# Substitutions in a minibinder against a DUF3303 domain protein

The starting design was a helical minibinder of 94 residues, modelled against a DUF3303 domain-containing protein from Pseudomonadota. It laid its fifth helix across a surface formed by strands and helices of the target.

Target sequence: MLFMVKLTHDYSTCQAHHPEKFPLFRDTLAKVSDHGIKVHGSYSNRLEHTAFMILEADTFEQLDAAFDPILEMGNFEVTPVIER

Starting binder sequence: SKEAMKAALAEILQKGLSKENLAAIGDPKYLAENPKAHKALLARIAQVVDEGTKGFSPDKRIAVKAEGLNLILKIRRDVKMYIIAEEEKERLNN

A model of the two together, with the target as the first chain:
Amino acid sequence: MLFMVKLTHDYSTCQAHHPEKFPLFRDTLAKVSDHGIKVHGSYSNRLEHTAFMILEADTFEQLDAAFDPILEMGNFEVTPVIER
Amino acid sequence: SKEAMKAALAEILQKGLSKENLAAIGDPKYLAENPKAHKALLARIAQVVDEGTKGFSPDKRIAVKAEGLNLILKIRRDVKMYIIAEEEKERLNN
Repeated sequence: MLFMVKLTHDYSTCQAHHPEKFPLFRDTLAKVSDHGIKVHGSYSNRLEHTAFMILEADTFEQLDAAFDPILEMGNFEVTPVIER
Repeated sequence: SKEAMKAALAEILQKGLSKENLAAIGDPKYLAENPKAHKALLARIAQVVDEGTKGFSPDKRIAVKAEGLNLILKIRRDVKMYIIAEEEKERLNN
């Protein structure tokens, strides 16, 4: 099952303004595949403080667990996608 | 549309959640102060959405369940943001 996951960084919680939080953010994103999730692509638009990932997961619980450590660092939007 | 899937989610939750659970969705203070209620609310949302989407087409079911996950992530974020704001107030008062 394929999902597009959009993460929009909140300026008040952006790790660029809180450098002590950058290792947690970096490490959580690097460990997404440890939750049984296949990463097809990971992209960013730094001017809009936005990250996009194409993720393949079997369950919604895998996505929930993968992002748990960084929930306060931005808004997550999960959108199911299909191959055309 | 995403708006249509959010509306379908809202209808399912209005029918399937208690008045107390519906009020708790917008009450991060209550959820932060009552961790068992927080955990129970998230589990109940997932259950109600899974049950309420069984009659949908496969594509619609997945889309509405994804909006359910988006709501769950928002609720958890709002609780964390409430806790952070309370810690900042304590720091400023001490």

At one end of that helix, binder Ile62, Lys65, Ala66 and Leu69 covered a largely nonpolar patch that included target Met1, Phe60, Leu63, Val78 and Pro80. In the middle, binder Asn70 and Arg77 hydrogen-bonded to the backbone of target Val78 and Gly74, respectively, while binder Leu73 touched target Asp64 and Leu71. Farther along, binder Arg76 and Lys80 faced the target's acidic Asp64, Asp68 and Glu72. From the first helix, binder Lys2 formed a salt bridge with target Glu77.

All structures and changes in binding described here were computed, and none was checked by experiment. Each step made substitutions in the best design so far, called the incumbent, and was compared with it.

## Step 1: Leu69 to Glu, Asn70 to Leu, Arg77 to Lys

Changing binder Leu69 to Glu, Asn70 to Leu and Arg77 to Lys gave a large predicted loss, so the starting design remained the incumbent. The variant could not be placed reliably on the target. It put a charge where leucine had met target Phe60 and Leu63, and replaced the side chains that had bonded to the backbone of target Val78 and Gly74. Any of these could have contributed.

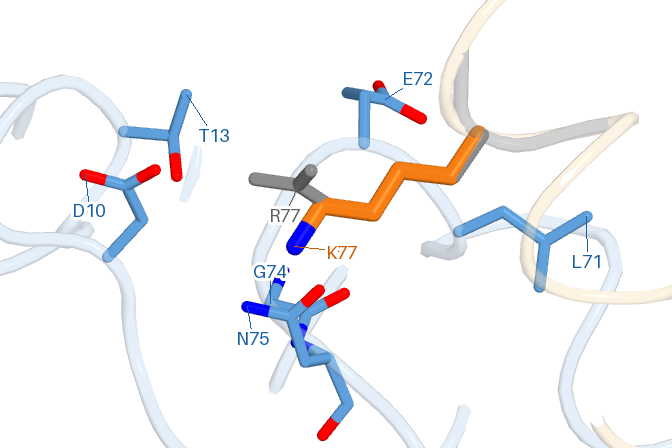
Arg77 to Lys near target Leu71, Gly74 and Asn75, with the variant laid onto the earlier pose; the old side chain is gray, the new one orange and the target's residues blue. These views use one predicted model apiece and draw its polar contacts as dashes; a bond that most other predictions lack is treated as absent in the text.

## Step 2: Ile62 to Leu

With binder Ile62 changed to Leu, predicted affinity was higher, and the variant became the incumbent. Both side chains rested against target Met1 and Pro80, so the contacts did not explain the gain. Leucine branches farther from the backbone and generally suits a helix better, which may have helped.

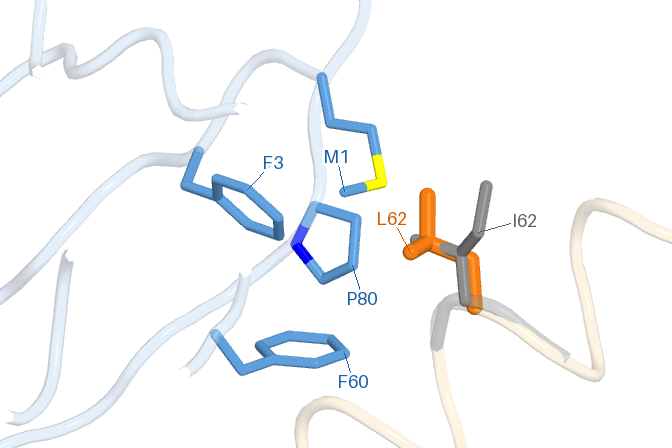
Ile62 to Leu beside target Met1, Phe3, Phe60 and Pro80.

## Step 3: Leu69 to Ile

Substituting Ile for binder Leu69 weakened the modelled interaction, and leucine was retained. Isoleucine kept the contacts with target Phe60, Leu63 and Val78 and also reached Phe3. Elsewhere, some contacts formed, but binder Ala66 lost touch with target Phe60, binder Leu73 with target Asp64, and binder Lys2 gave up a hydrogen bond to target Thr79. Branching close to the backbone may have altered how the helix sat.

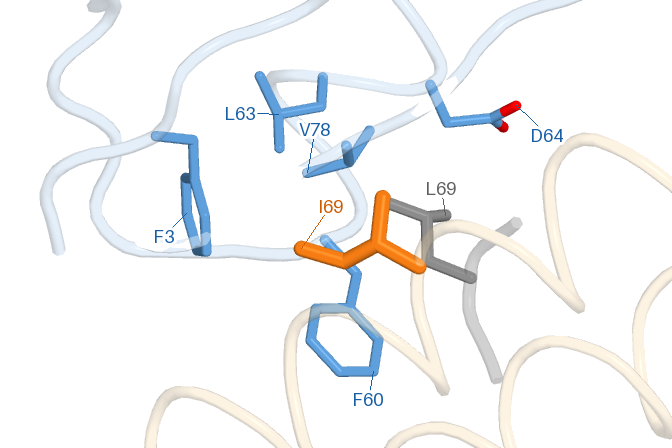
Leu69 to Ile among target Phe3, Phe60, Leu63 and Val78.

## Step 4: Leu69 to Gln, Leu73 to Met

Binder Leu69 to Gln and Leu73 to Met were together predicted to stabilize the complex, and both were carried forward. Glutamine stayed against target Phe60 and traded contact with Leu63 and Val78 for a hydrogen bond to Asp64. Methionine kept target Leu71 and exchanged Asp64 for Phe76, a fitting partner for a flexible nonpolar chain. Binder Lys80 also gained a salt bridge to target Asp68. Neither substitution could be credited alone.

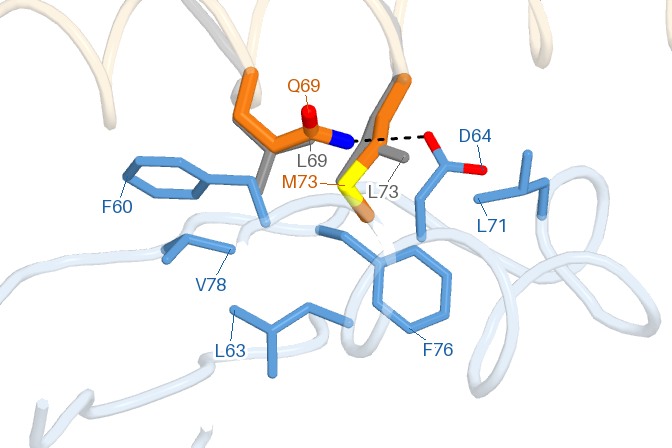
Leu69 to Gln and Leu73 to Met, with target Phe60, Asp64, Leu71 and Phe76.

## Step 5: Arg77 to Ala

Predicted affinity fell sharply when binder Arg77 was changed to Ala, and the incumbent stood. Arginine had formed a salt bridge with target Asp10, lain against Leu71 and Gly74, and hydrogen-bonded to the Gly74 backbone. Alanine retained only the Leu71 contact. This single substitution suggested that the position needed arginine's reach and hydrogen-bond donors.

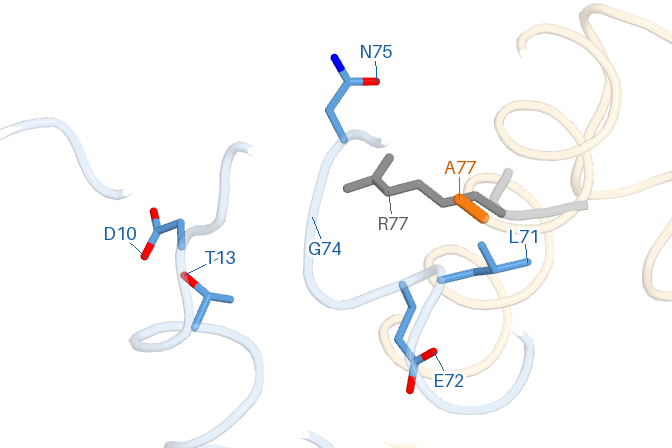
Arg77 to Ala near target Asp10, Leu71 and Gly74.

## Step 6: Leu62 to Tyr, Lys65 to Gln, Arg77 to Glu

The combination of binder Leu62 to Tyr, Lys65 to Gln and Arg77 to Glu was predicted to destabilize the complex greatly and was discarded. No dependable binding arrangement emerged. In the incumbent, Leu62 now touched target Phe3 and Phe60 as well as Met1 and Pro80, and Lys65 lay on Phe60. Glutamate at 77 would have faced target Asp10 with a like charge, a plausible problem, though its effect was not separated from the others.

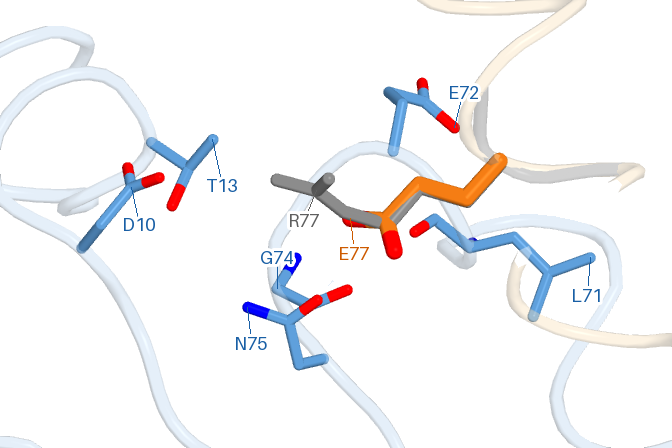
Arg77 to Glu near target Asp10, Leu71 and Gly74, with the variant laid onto the earlier pose.

## Step 7: Arg76 to Trp

Binder Arg76 to Trp made the modelled interaction much weaker, leaving the incumbent unchanged. Arginine had paired with target Asp64 and Asp68 while touching Leu71; the tryptophan variant had no well-defined placement. A bulky, neutral ring cannot form salt bridges and probably suited this acidic site poorly.

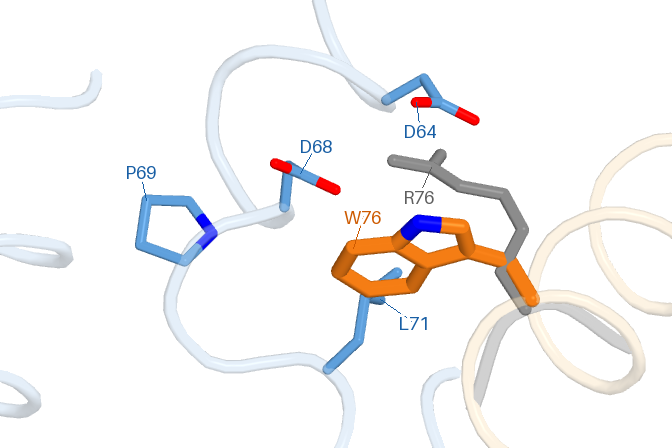
Arg76 to Trp near target Asp64, Asp68 and Leu71, with the variant laid onto the earlier pose.

## Step 8: Asn70 to Arg

A large predicted loss followed the change of binder Asn70 to Arg, so asparagine stayed. It had fitted against target Glu77 and Val78 and hydrogen-bonded to the Val78 backbone. With arginine, the binder's position became uncertain, despite the nearby negative charge. A short amide may match this strand in a way that a long side chain cannot.

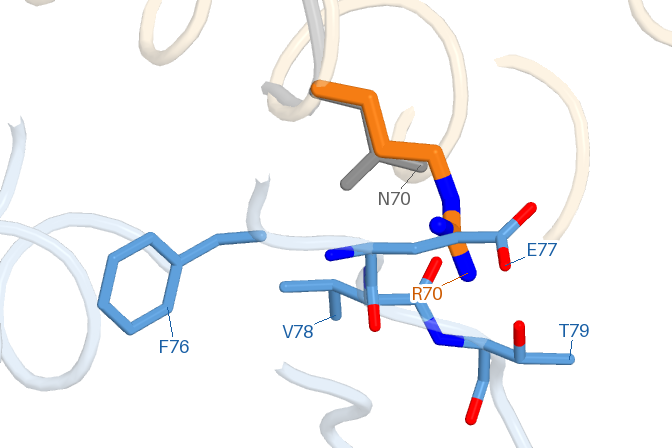
Asn70 to Arg beside target Phe76, Glu77, Val78 and Thr79, with the variant laid onto the earlier pose.

## Step 9: Gln69 to Leu, Ile72 to Lys, Met81 to Leu

Binder Gln69 to Leu, Ile72 to Lys and Met81 to Leu produced a predicted gain, and all three entered the incumbent. The restored leucine gave up the hydrogen bond to target Asp64 but lay against Phe60, Leu63 and Asp64. Lys72, like isoleucine, only grazed target Asp64, and Leu81 touched target Glu72 as methionine had.

Better nonpolar packing, or added positive charge near an acidic surface, could have helped. The gain came even though salt bridges were lost from binder Arg77 to target Asp10 and from binder Lys80 to target Asp68.

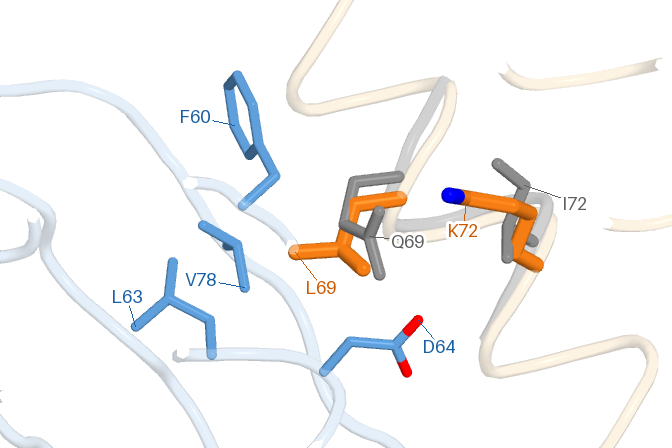
Gln69 to Leu and Ile72 to Lys near target Phe60, Leu63 and Asp64.

## Step 10: Lys80 to Asn

Changing binder Lys80 to Asn left predicted affinity about the same, and the incumbent kept lysine. Lysine had hydrogen-bonded to the backbone of target Asp68, touched Leu71 and Glu72, and formed a salt bridge with Glu72. Asparagine touched and hydrogen-bonded to Glu72 only. A positive charge was apparently not essential here.

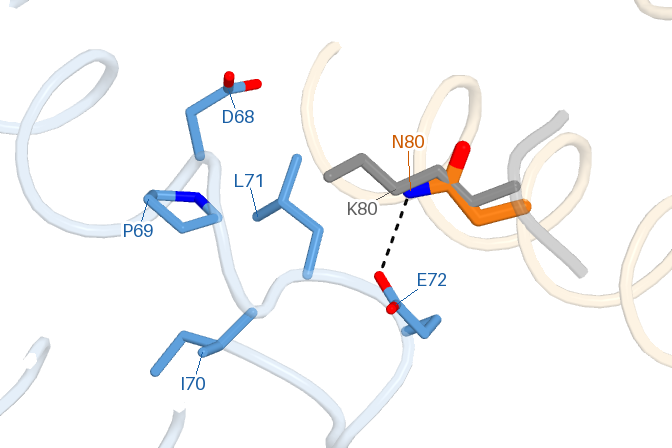
Lys80 to Asn beside target Asp68, Leu71 and Glu72.

## Step 11: Lys80 to Gln

With binder Lys80 changed to Gln, predicted affinity was much lower, and the substitution was dropped. Glutamine replaced lysine's contacts with a hydrogen bond to the backbone of target Glu72, while binder Arg77 gained one to target Asn75. Unlike lysine and asparagine, it did not rest against Glu72. That difference may have mattered, but it did not fully explain why such similar amides fared so differently.

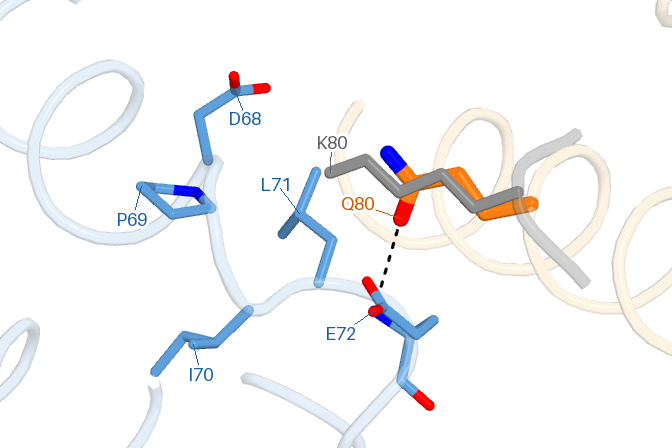
Lys80 to Gln beside target Asp68, Leu71 and Glu72.

## Step 12: Lys2 to His, Leu62 to Trp, Asn70 to Leu

The modelled interaction became far weaker with binder Lys2 to His, Leu62 to Trp and Asn70 to Leu, and none was kept. Histidine made no lasting contact, giving up the salt bridge to target Glu77 and the hydrogen bond to Thr79. Tryptophan retained target Met1, Phe3 and Phe60 but lost Pro80. Leu70 touched target Phe76 and Val78 but could not supply asparagine's hydrogen bond, and binder Arg77 no longer lay against target Gly74. The loss of polar links along the target strand was a possible cause.

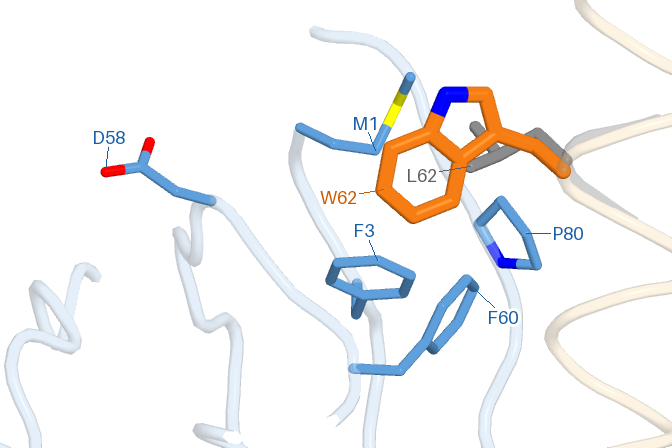
Leu62 to Trp among target Met1, Phe3, Phe60 and Pro80.

## Step 13: Arg76 to Lys

Binder Arg76 to Lys strengthened the modelled interaction and gave a new incumbent. Lysine preserved the salt bridges to target Asp64 and Asp68 and the contact with Leu71. The contacts therefore did not account for the gain, although the smaller charged group may have fitted the aspartates more easily.

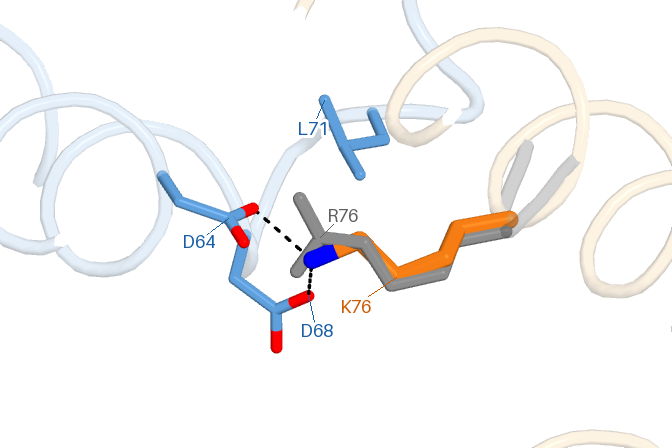
Arg76 to Lys with target Asp64, Asp68 and Leu71.

## Step 14: Leu62 to Gln

Replacing binder Leu62 with Gln brought no clear predicted change, so leucine remained. Glutamine kept target Met1 and Pro80 but lost Phe3 and Phe60. Those aromatic contacts seemed dispensable, and the position tolerated a polar side chain that, like leucine, is unbranched next to the backbone.

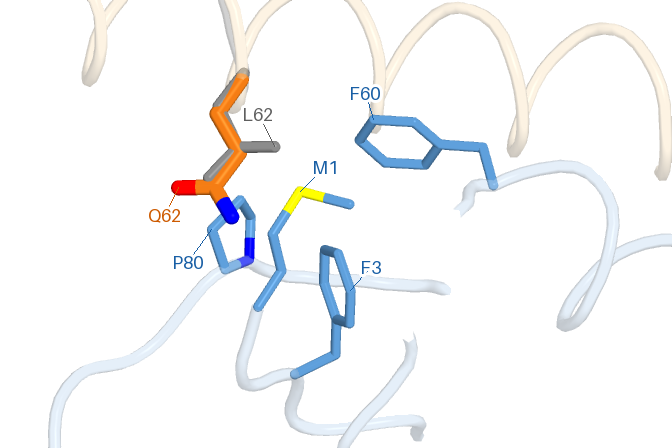
Leu62 to Gln beside target Met1, Phe3, Phe60 and Pro80.

## Step 15: Leu62 to Ile, Met73 to Leu, Lys76 to Gln

Together, binder Leu62 to Ile, Met73 to Leu and Lys76 to Gln gave a large predicted loss and were set aside. Ile62 touched only target Met1 and Pro80, and Leu73 exchanged target Phe76 for Asp64. Gln76 kept target Leu71 but replaced the salt bridges to Asp64 and Asp68 with a hydrogen bond to Asp64. Losing that charge probably contributed, but the variant also undid substitutions from steps 2 and 4.

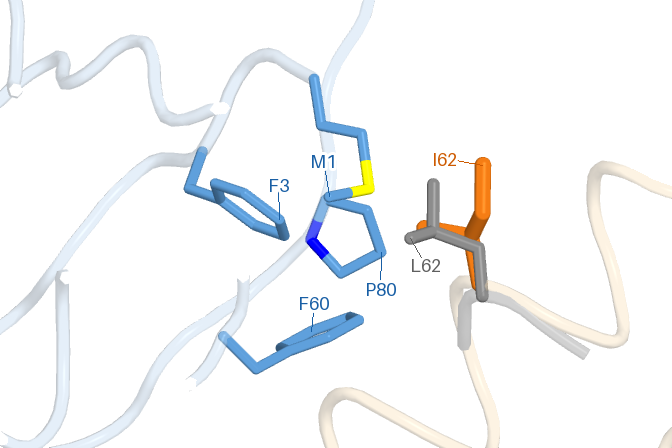
Leu62 to Ile beside target Met1, Phe3, Phe60 and Pro80.

## Step 16: Ala63 to Leu, Asn70 to Arg, Arg77 to Leu

Binder Ala63 to Leu, Asn70 to Arg and Arg77 to Leu lowered predicted affinity greatly, and the incumbent held. The resulting complex was too uncertain for contacts to be assigned. Ala63 had only skimmed target Pro80, whereas Asn70 and Arg77 had bonded to the target backbone. Steps 5 and 8 had already pointed to those positions as sensitive, so little could be learned about Leu63.

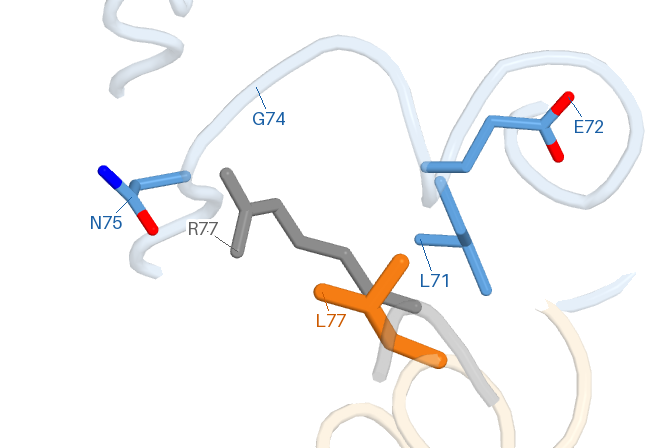
Arg77 to Leu near target Leu71, Glu72, Gly74 and Asn75.

## Step 17: Lys65 to Phe, Lys80 to Val

Changing binder Lys65 to Phe and Lys80 to Val was predicted to destabilize the complex severely, and neither was adopted. The variant found no convincing position on the target. A rigid ring replaced the flexible chain lying on target Phe60, and valine could not reproduce lysine's hydrogen bond to the backbone of target Asp68. Either change, or both, could have been responsible.

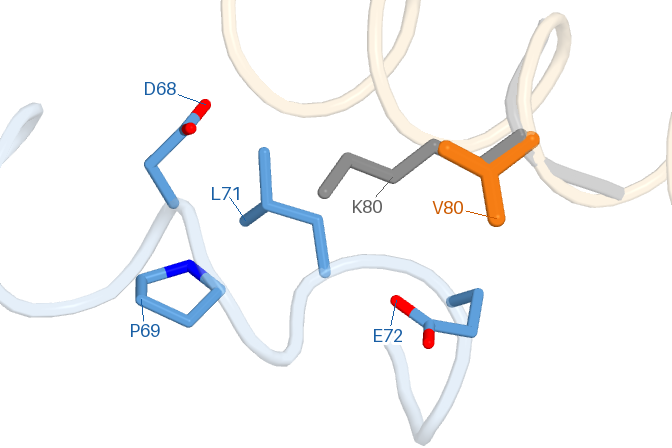
Lys80 to Val near target Asp68, Leu71 and Glu72, with the variant laid onto the earlier pose.

## The final design

The best design was the incumbent from step 13. It carried Ile62 to Leu, Ile72 to Lys, Leu73 to Met, Arg76 to Lys and Met81 to Leu, with position 69 back at leucine. Its predicted affinity was far higher than that of the start, and its interface was modelled with confidence.

Final binder sequence: SKEAMKAALAEILQKGLSKENLAAIGDPKYLAENPKAHKALLARIAQVVDEGTKGFSPDKRLAVKAEGLNLKMKIKRDVKLYIIAEEEKERLNN

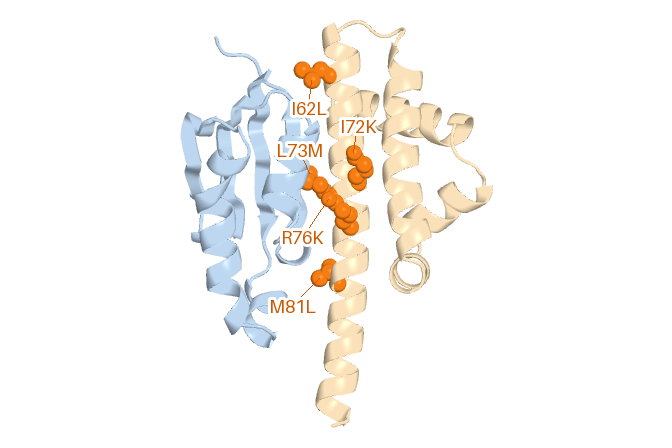
The final complex, with the target pale blue, the binder pale orange and the side chains that differ from the start as orange spheres.

## What this target wants from a binder

The predictions favored a helix that combined nonpolar packing with well-placed polar groups. Over the patch around target Phe60 and Pro80, they favored leucine over isoleucine at binder positions 62 and 69, with Lys65 and Ala66 alongside. Glutamine was tolerated at 62 and appeared in an improved variant at 69. Binder Met73 reached target Leu71 and Phe76, although its benefit, like those of Lys72 and Leu81, was never isolated.

The clearest predicted needs were a short amide at binder position 70 for the backbone of target Val78, arginine at 77 for the backbone of target Gly74, and a positive charge at 76, preferably lysine, for target Asp64 and Asp68. Binder position 80 accepted lysine or asparagine against target Glu72, while binder Lys2 maintained a link to target Glu77.

Taken singly, the substitutions that the predictions argued against were Leu69 to Ile, Asn70 to Arg, Arg76 to Trp, Arg77 to Ala and Lys80 to Gln. Aromatic rings at binder positions 62 and 65 and glutamate at 69 and 77 appeared only in combinations with large predicted losses, so the case for avoiding them was less direct.